# Substitutions in a minibinder for an alanyl-tRNA synthetase family protein

The starting design is a 64-residue helical minibinder that lies against an alanyl-transfer RNA synthetases family profile domain-containing protein from Paenibacillus dendrobii. All structures and binding effects described here are computed by a prediction model, not measured in a laboratory.

Target sequence: MQNPNIDYGGRLERVATALNGDKDIYNTAFFLNPKKKLMELSGKQYTDVLKSFRIILDHVRAATFLINDGAEPANSDAGYITRRLLRRAIRAGKKIGIQGSFVGELSEVYIDEATAYEDLIGNKKKVIEIVNKEENLFYRTLQQGEFEIQNILRIRVKLQVQMPFVFTKHMGFPWS

Starting design: PMTPEQLALLARMKQAFRRGYAFTDDERWNLGEFEDMDEDGDALSDYDLLIARRTVAKINADEA

In silico complex, binder last:
Amino acid sequence: MQNPNIDYGGRLERVATALNGDKDIYNTAFFLNPKKKLMELSGKQYTDVLKSFRIILDHVRAATFLINDGAEPANSDAGYITRRLLRRAIRAGKKIGIQGSFVGELSEVYIDEATAYEDLIGNKKKVIEIVNKEENLFYRTLQQGEFEIQNILRIRVKLQVQMPFVFTKHMGFPWS
Amino acid sequence: PMTPEQLALLARMKQAFRRGYAFTDDERWNLGEFEDMDEDGDALSDYDLLIARRTVAKINADEA
Repeated sequence: MQNPNIDYGGRLERVATALNGDKDIYNTAFFLNPKKKLMELSGKQYTDVLKSFRIILDHVRAATFLINDGAEPANSDAGYITRRLLRRAIRAGKKIGIQGSFVGELSEVYIDEATAYEDLIGNKKKVIEIVNKEENLFYRTLQQGEFEIQNILRIRVKLQVQMPFVFTKHMGFPWS
Repeated sequence: PMTPEQLALLARMKQAFRRGYAFTDDERWNLGEFEDMDEDGDALSDYDLLIARRTVAKINADEA
């Protein structure tokens, strides 16, 4: 469908935003409650952190619907897109000061308002569990990477034998 | 934002990808994530930097 190359999509989006200066799509009723939730979670105002908010609002919504359509986070195909969207949103959340996991709470707002999507409403618990699982996996991957760096710096002979085989960006992928 | 070293490592990976170097699935995923981080104004973590250095070292060795 759309080309996933964000560089080209970003240019068109910026032009459209400039032409609609008073009609920011994230100021519409569609994003009202998700935006309120994100302001509560971050303690930030939308106007102060526009880029991060737009990434989070767009990517969490897209990932929620993709997961409902069966594209669970994975290293291939549509699941790769889902994983990339979620992780980019998580990084944006950390950048603006959100503490701990937040993506599931935001997905819940989207699902609760998706009254015309009976399949999504019926899948609410499952979709939120999948989102939360991916966010937890990402944080664990970051923690394990930091642990490996510290161990390398301290030169722990016996522990080092087992750790190099485990650490990649995809450590969570083979753990299930 | 990325440091000059991080930008150089990313540029090297992008160059190799454009030239047809055979990235593994993991390496291709890492490249995409690093590109997103650069676009978003984020720096590579210490672990990401280790990965980038290893990937570039592998590319340089293979092309030697």

The binder's largely acidic second helix runs along a basic face of the target, forming salt bridges with R84, R88 and R91, and the following loop pairs with target K95. The third helix rests on target G145, I149 and F167. Each candidate is built from, and compared with, the best design so far, called the template.

## 1. D40G

Binder D40 lies against target R88, forms a salt bridge with it and makes a backbone hydrogen bond to K95. Given D40G, the model expects greatly diminished binding. It cannot place the binder with confidence. Glycine removes the charge and favors helices poorly, and either could matter.

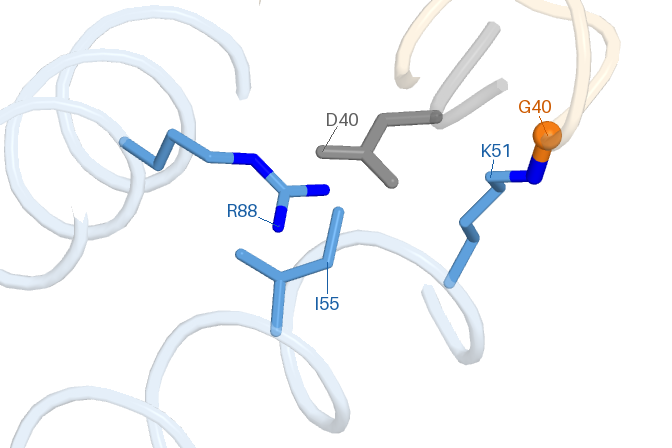
D40G beside target K51, I55 and R88, with the old side chain gray, the new one orange and target residues blue. In every panel, a dashed line is a polar contact in that particular model; a bond that most other predictions lack is treated as absent in the text.

## 2. W29R

Binder W29 rests on target Y80, R83 and R87. The prediction for W29R is strongly enhanced binding, and this candidate becomes the template. R29 touches Y80 and R83 and hydrogen-bonds to N75, though it sits near the like-charged R87. The binder shifts, adding a hydrogen bond from D26 to target N75 and salt bridges from E33 to target R87 and E35 to target R84. Replacing the bulky ring with a flexible chain may let the helix settle more closely.

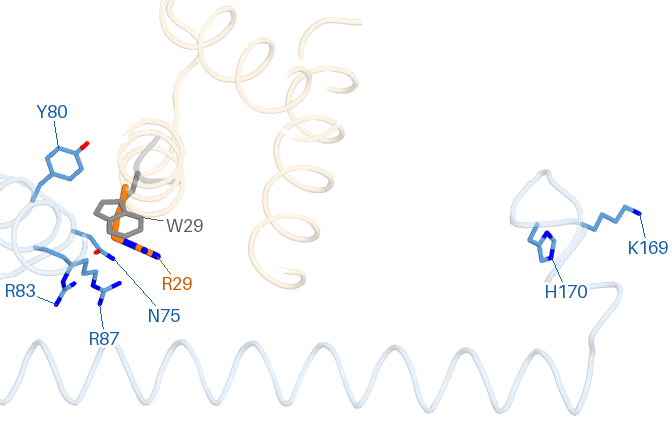
W29R among target N75, Y80, R83 and R87.

## 3. E39V

Binder E39 forms a salt bridge with target R88 and a backbone hydrogen bond to K51. By the model's reckoning, the E39V variant binds far more weakly than the template. No reliable complex emerges. Uncharged and branched near the backbone, valine may suit neither the basic surroundings nor the helix.

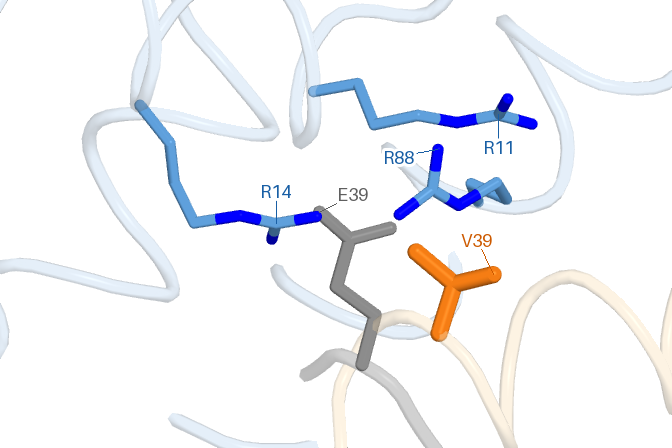
E39V near target R11, R14 and R88.

## 4. D36E

Binder D36 sits against target R84 and R88, forming a salt bridge with R84. With D36E, the model expects much diminished binding, and the binder's position becomes uncertain. The charge is conserved, which suggests that the extra methylene does not fit between these arginines.

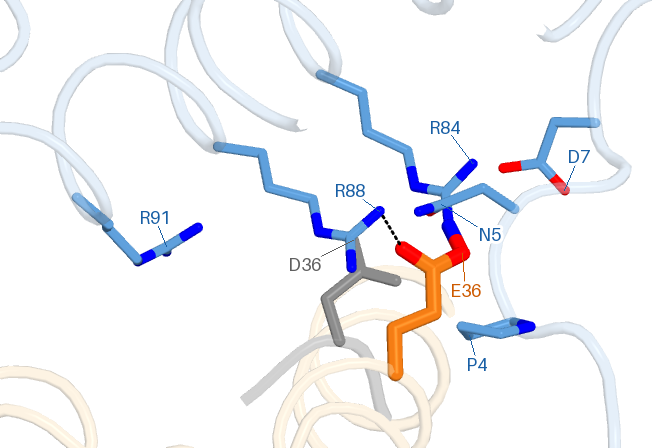
D36E with target R84, R88 and R91.

## 5. D25E

Binder D25 touches N75 in a target loop. D25E is predicted to reduce binding sharply. E25 finds no consistent partner, and both the hydrogen bond from binder D26 to N75 and the salt bridge from binder R54 to target E148 disappear. The shorter side chain may help seat the helix against this loop.

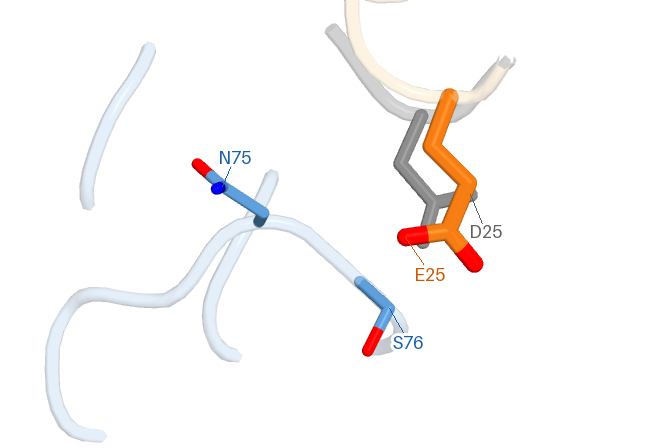
D25E beside target N75 and S76.

## 6. N30S and E39D

Binder N30 has no persistent target contact, while E39 pairs with target R88 and makes a backbone hydrogen bond to K51. The model rates the double variant a stronger binder than the template, and both substitutions are carried forward.

S30 also stays clear of the target, and D39 keeps only the K51 bond. Binder R53 now touches target W175, while binder E33 loses its salt bridge with target R91. These contacts do not readily explain the gain, and neither substitution can be credited alone. The bridge from position 39 to R88 appears dispensable, so its loss is unlikely to be the whole explanation for E39V.

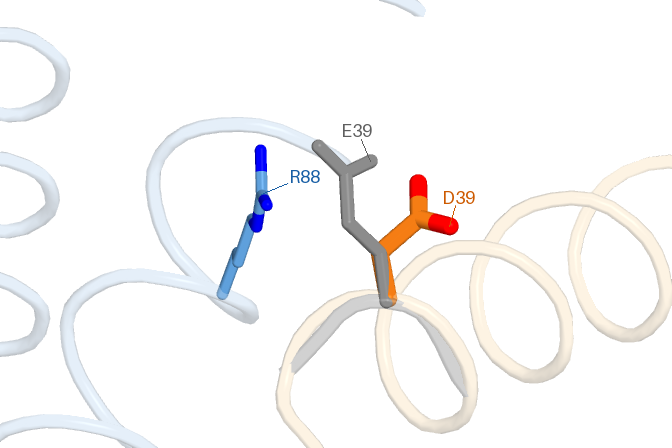
E39D near target R88.

## 7. E33M

Binder E33 forms a salt bridge with target R87. Given E33M, expected binding is greatly diminished, and the model settles on no dependable placement. Methionine offers similar reach without the charge, so the nearby arginines probably call for an acid.

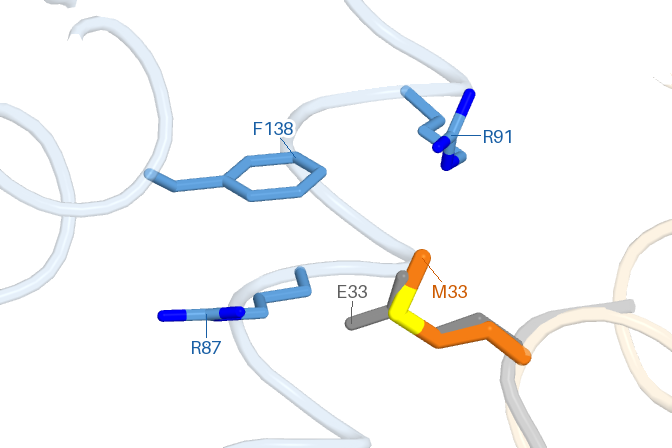
E33M with target R87, R91 and F138.

## 8. R28Q

Binder R28 hydrogen-bonds to target Y80 and lies near the like-charged R84. The prediction for R28Q is a large reduction in binding, with no trustworthy arrangement of the two chains. Arginine's long reach to Y80 may be worth more than relief from the repulsion.

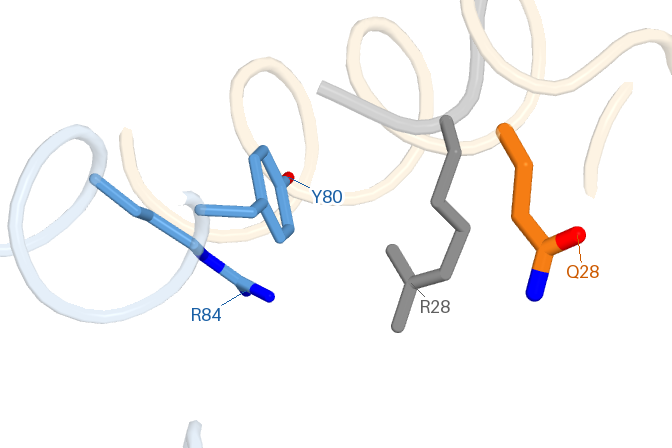
R28Q beside target Y80 and R84.

## 9. E33P

This candidate replaces binder E33, the partner of target R87, with proline. By the model's reckoning, it is a far weaker binder than the template, and its position on the target is unresolved. Like methionine, proline removes the acid, and it is also likely to distort the helix.

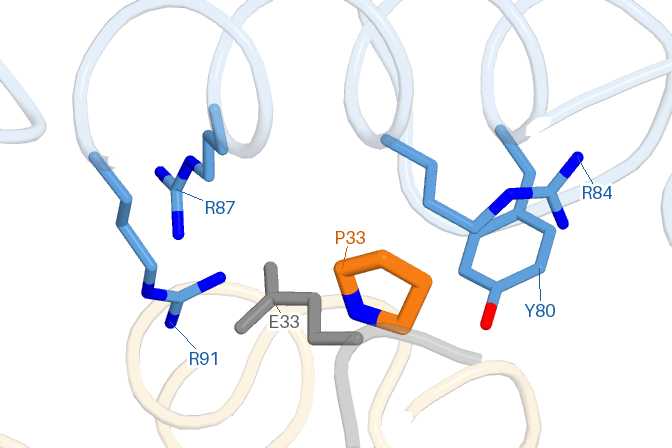
E33P among target Y80, R84, R87 and R91.

## 10. Y47L and R53Q

In the third helix, binder Y47 lies on target G145, E148 and I149 and hydrogen-bonds to E148, while binder R53 touches target W175. Given both substitutions, the model expects much diminished binding.

L47 keeps G145 and I149 but loses E148, and Q53 has no lasting contact. The binder moves, bringing R29 against target Y80 and restoring the bridge from E33 to target R91. Losing the tyrosine ring and hydroxyl is a plausible cost, but it cannot be separated from R53Q.

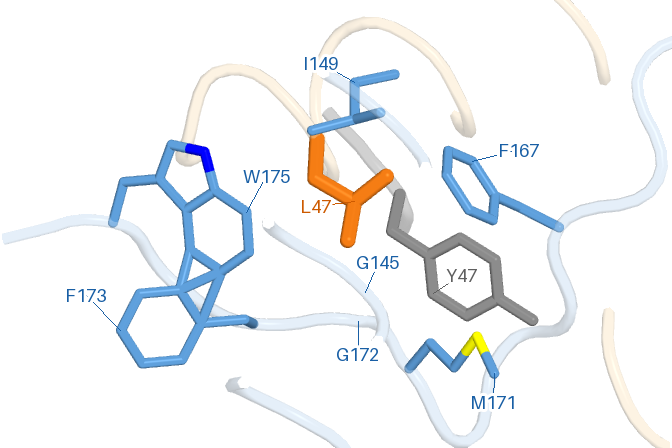
Y47L with target G145, I149, F167 and W175.

## 11. E35Y

Binder E35 forms a salt bridge with target R84. E35Y is predicted to reduce binding severely, and the model cannot dock the variant convincingly. A neutral ring is probably a poor replacement for the charge pair.

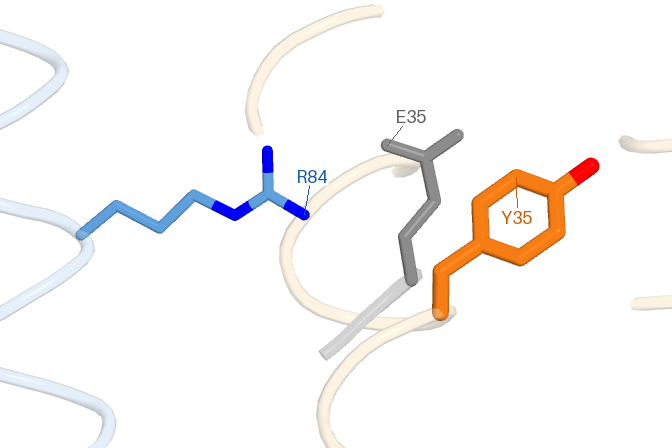
E35Y beside target R84.

## 12. R29E and M37I

In this template, binder R29 hydrogen-bonds to target N75 and lies near R87, while binder M37 rests on target R91. The model rates the double variant a far weaker binder.

E29 forms a salt bridge with R83, and I37 stays on R91. Binder E33 regains target R91 and binder D40 adds a backbone hydrogen bond to target K51, but binder R53 leaves target W175. Added charge pairs evidently do not guarantee a better prediction. The lost N75 bond or isoleucine's branching could be responsible, and the two are not separated.

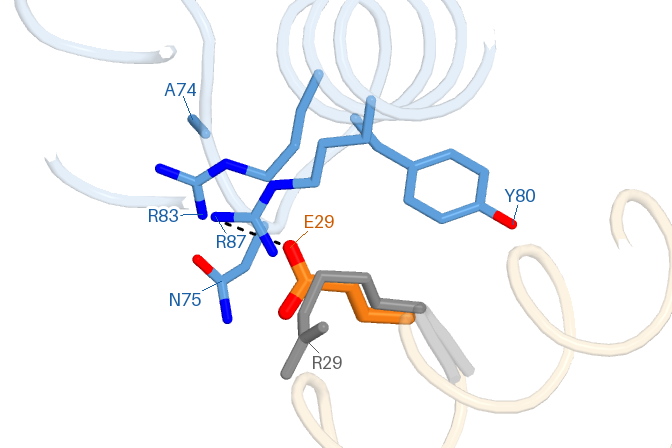
R29E among target A74, N75, Y80, R83 and R87.

## 13. R29M

Here binder R29, bonded to target N75 and close to R87, is replaced on its own. Given R29M, the model expects greatly improved binding, and this candidate becomes the template. M29 nestles against target N75, Y80 and R83, and binder E33 again pairs with target R91. Methionine plausibly fills the site without tryptophan's bulk or arginine's repulsion.

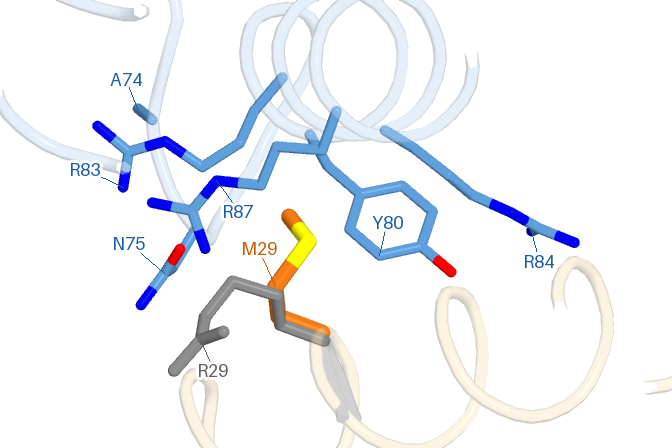
R29M among target N75, Y80, R83 and R87.

## 14. D25R and D46F

Binder D25 touches target N75 and S76, and binder D46 touches target I149. Together, D25R and D46F are predicted to reduce binding.

R25 keeps both neighbors, and F46 spreads over target I149, I152 and M171. However, the binder shifts, separating Y47 from target I149 and R54 from target E148. The new hydrophobic contacts may come at the expense of existing ones, although R25 could also be responsible.

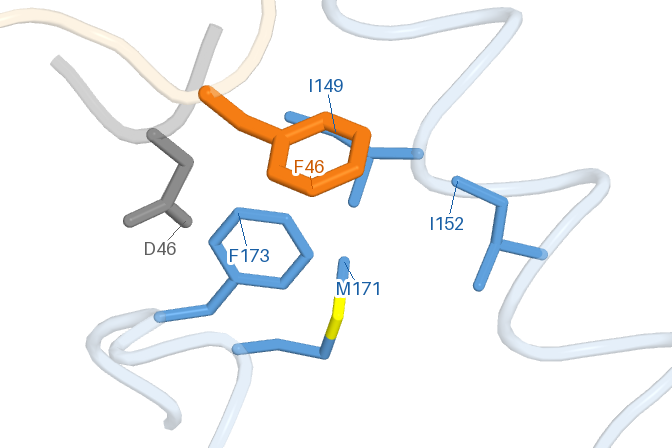
D46F with target I149, I152, M171 and F173.

## 15. M29K

Binder M29 sits against target N75, Y80 and R83. By the model's reckoning, the M29K variant binds far more weakly than the template.

K29 touches and hydrogen-bonds to both N75 and Y80, the latter through a backbone bond, but places positive charge near R83. Binder Y47 gains a hydrogen bond to target E148, while binder D25 and D26 lose N75 and binder R28 loses Y80. As with arginine, a cation seems less suitable here than a neutral chain of similar shape.

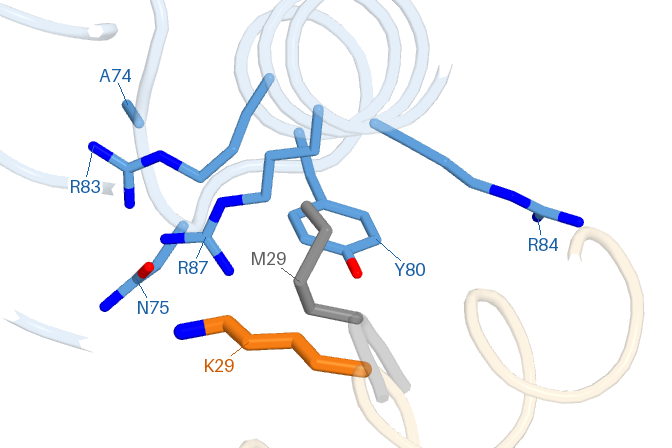
M29K among target N75, Y80, R83 and R87.

## 16. R28P

Binder R28 lies against target Y80. With R28P, the model expects greatly diminished binding. P28 makes no sustained contact, and the binder shifts, taking M29 off target N75 and Y47 off target E148. As with glutamine, losing arginine's reach probably matters, and proline may also disturb the helix.

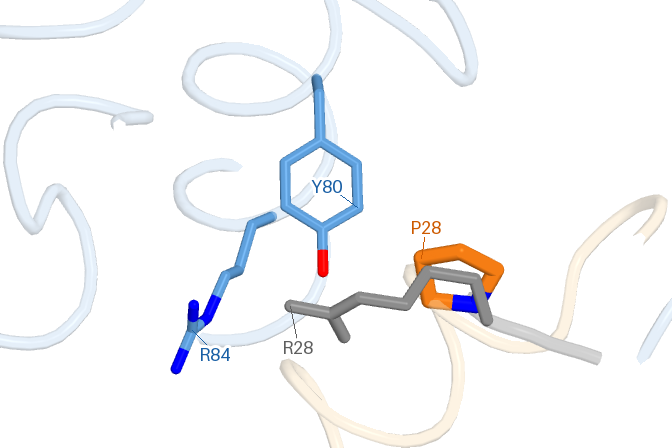
R28P beside target Y80 and R84.

## What the predictions favor

The best design is candidate 13, which differs from the start by W29M, N30S and E39D. It is predicted to bind far better than the starting design, and its interface is modelled with confidence.

Final design: PMTPEQLALLARMKQAFRRGYAFTDDERMSLGEFEDMDDDGDALSDYDLLIARRTVAKINADEA

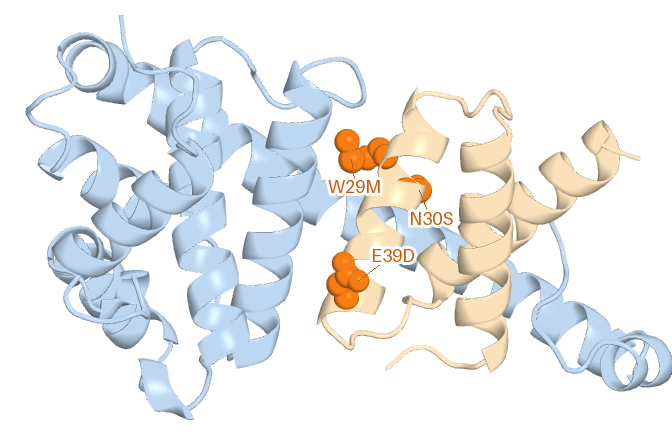
The whole final complex, with the target pale blue, the binder pale orange and side chains that differ from the start as orange spheres.

The predictions favor an acidic helix along the target's basic face. Binder E33 pairs with target R87 and R91, E35 and D36 with R84, D40 with R88, and the loop residue D42 with K95. Length matters as well as charge: aspartate is preferred to glutamate at binder positions 25 and 36, and is accommodated at 39.

Around target N75, Y80 and R83, the model favors a flexible, neutral side chain at binder position 29, methionine being the best tried. Beside it, binder R28 covers Y80, while D25 and D26 hold the N75 loop. On the third helix, binder D46, Y47 and L50 cover target I149, and R54 pairs with target E148, although no single substitution tests these positions.

The predictions argue against removing the acids at binder positions 33, 35, 39 and 40, replacing R28 with glutamine, or putting proline or glycine at the second-helix positions tried. They also disfavor tryptophan or a positive charge at position 29, and changes that add local contacts while loosening those already in place.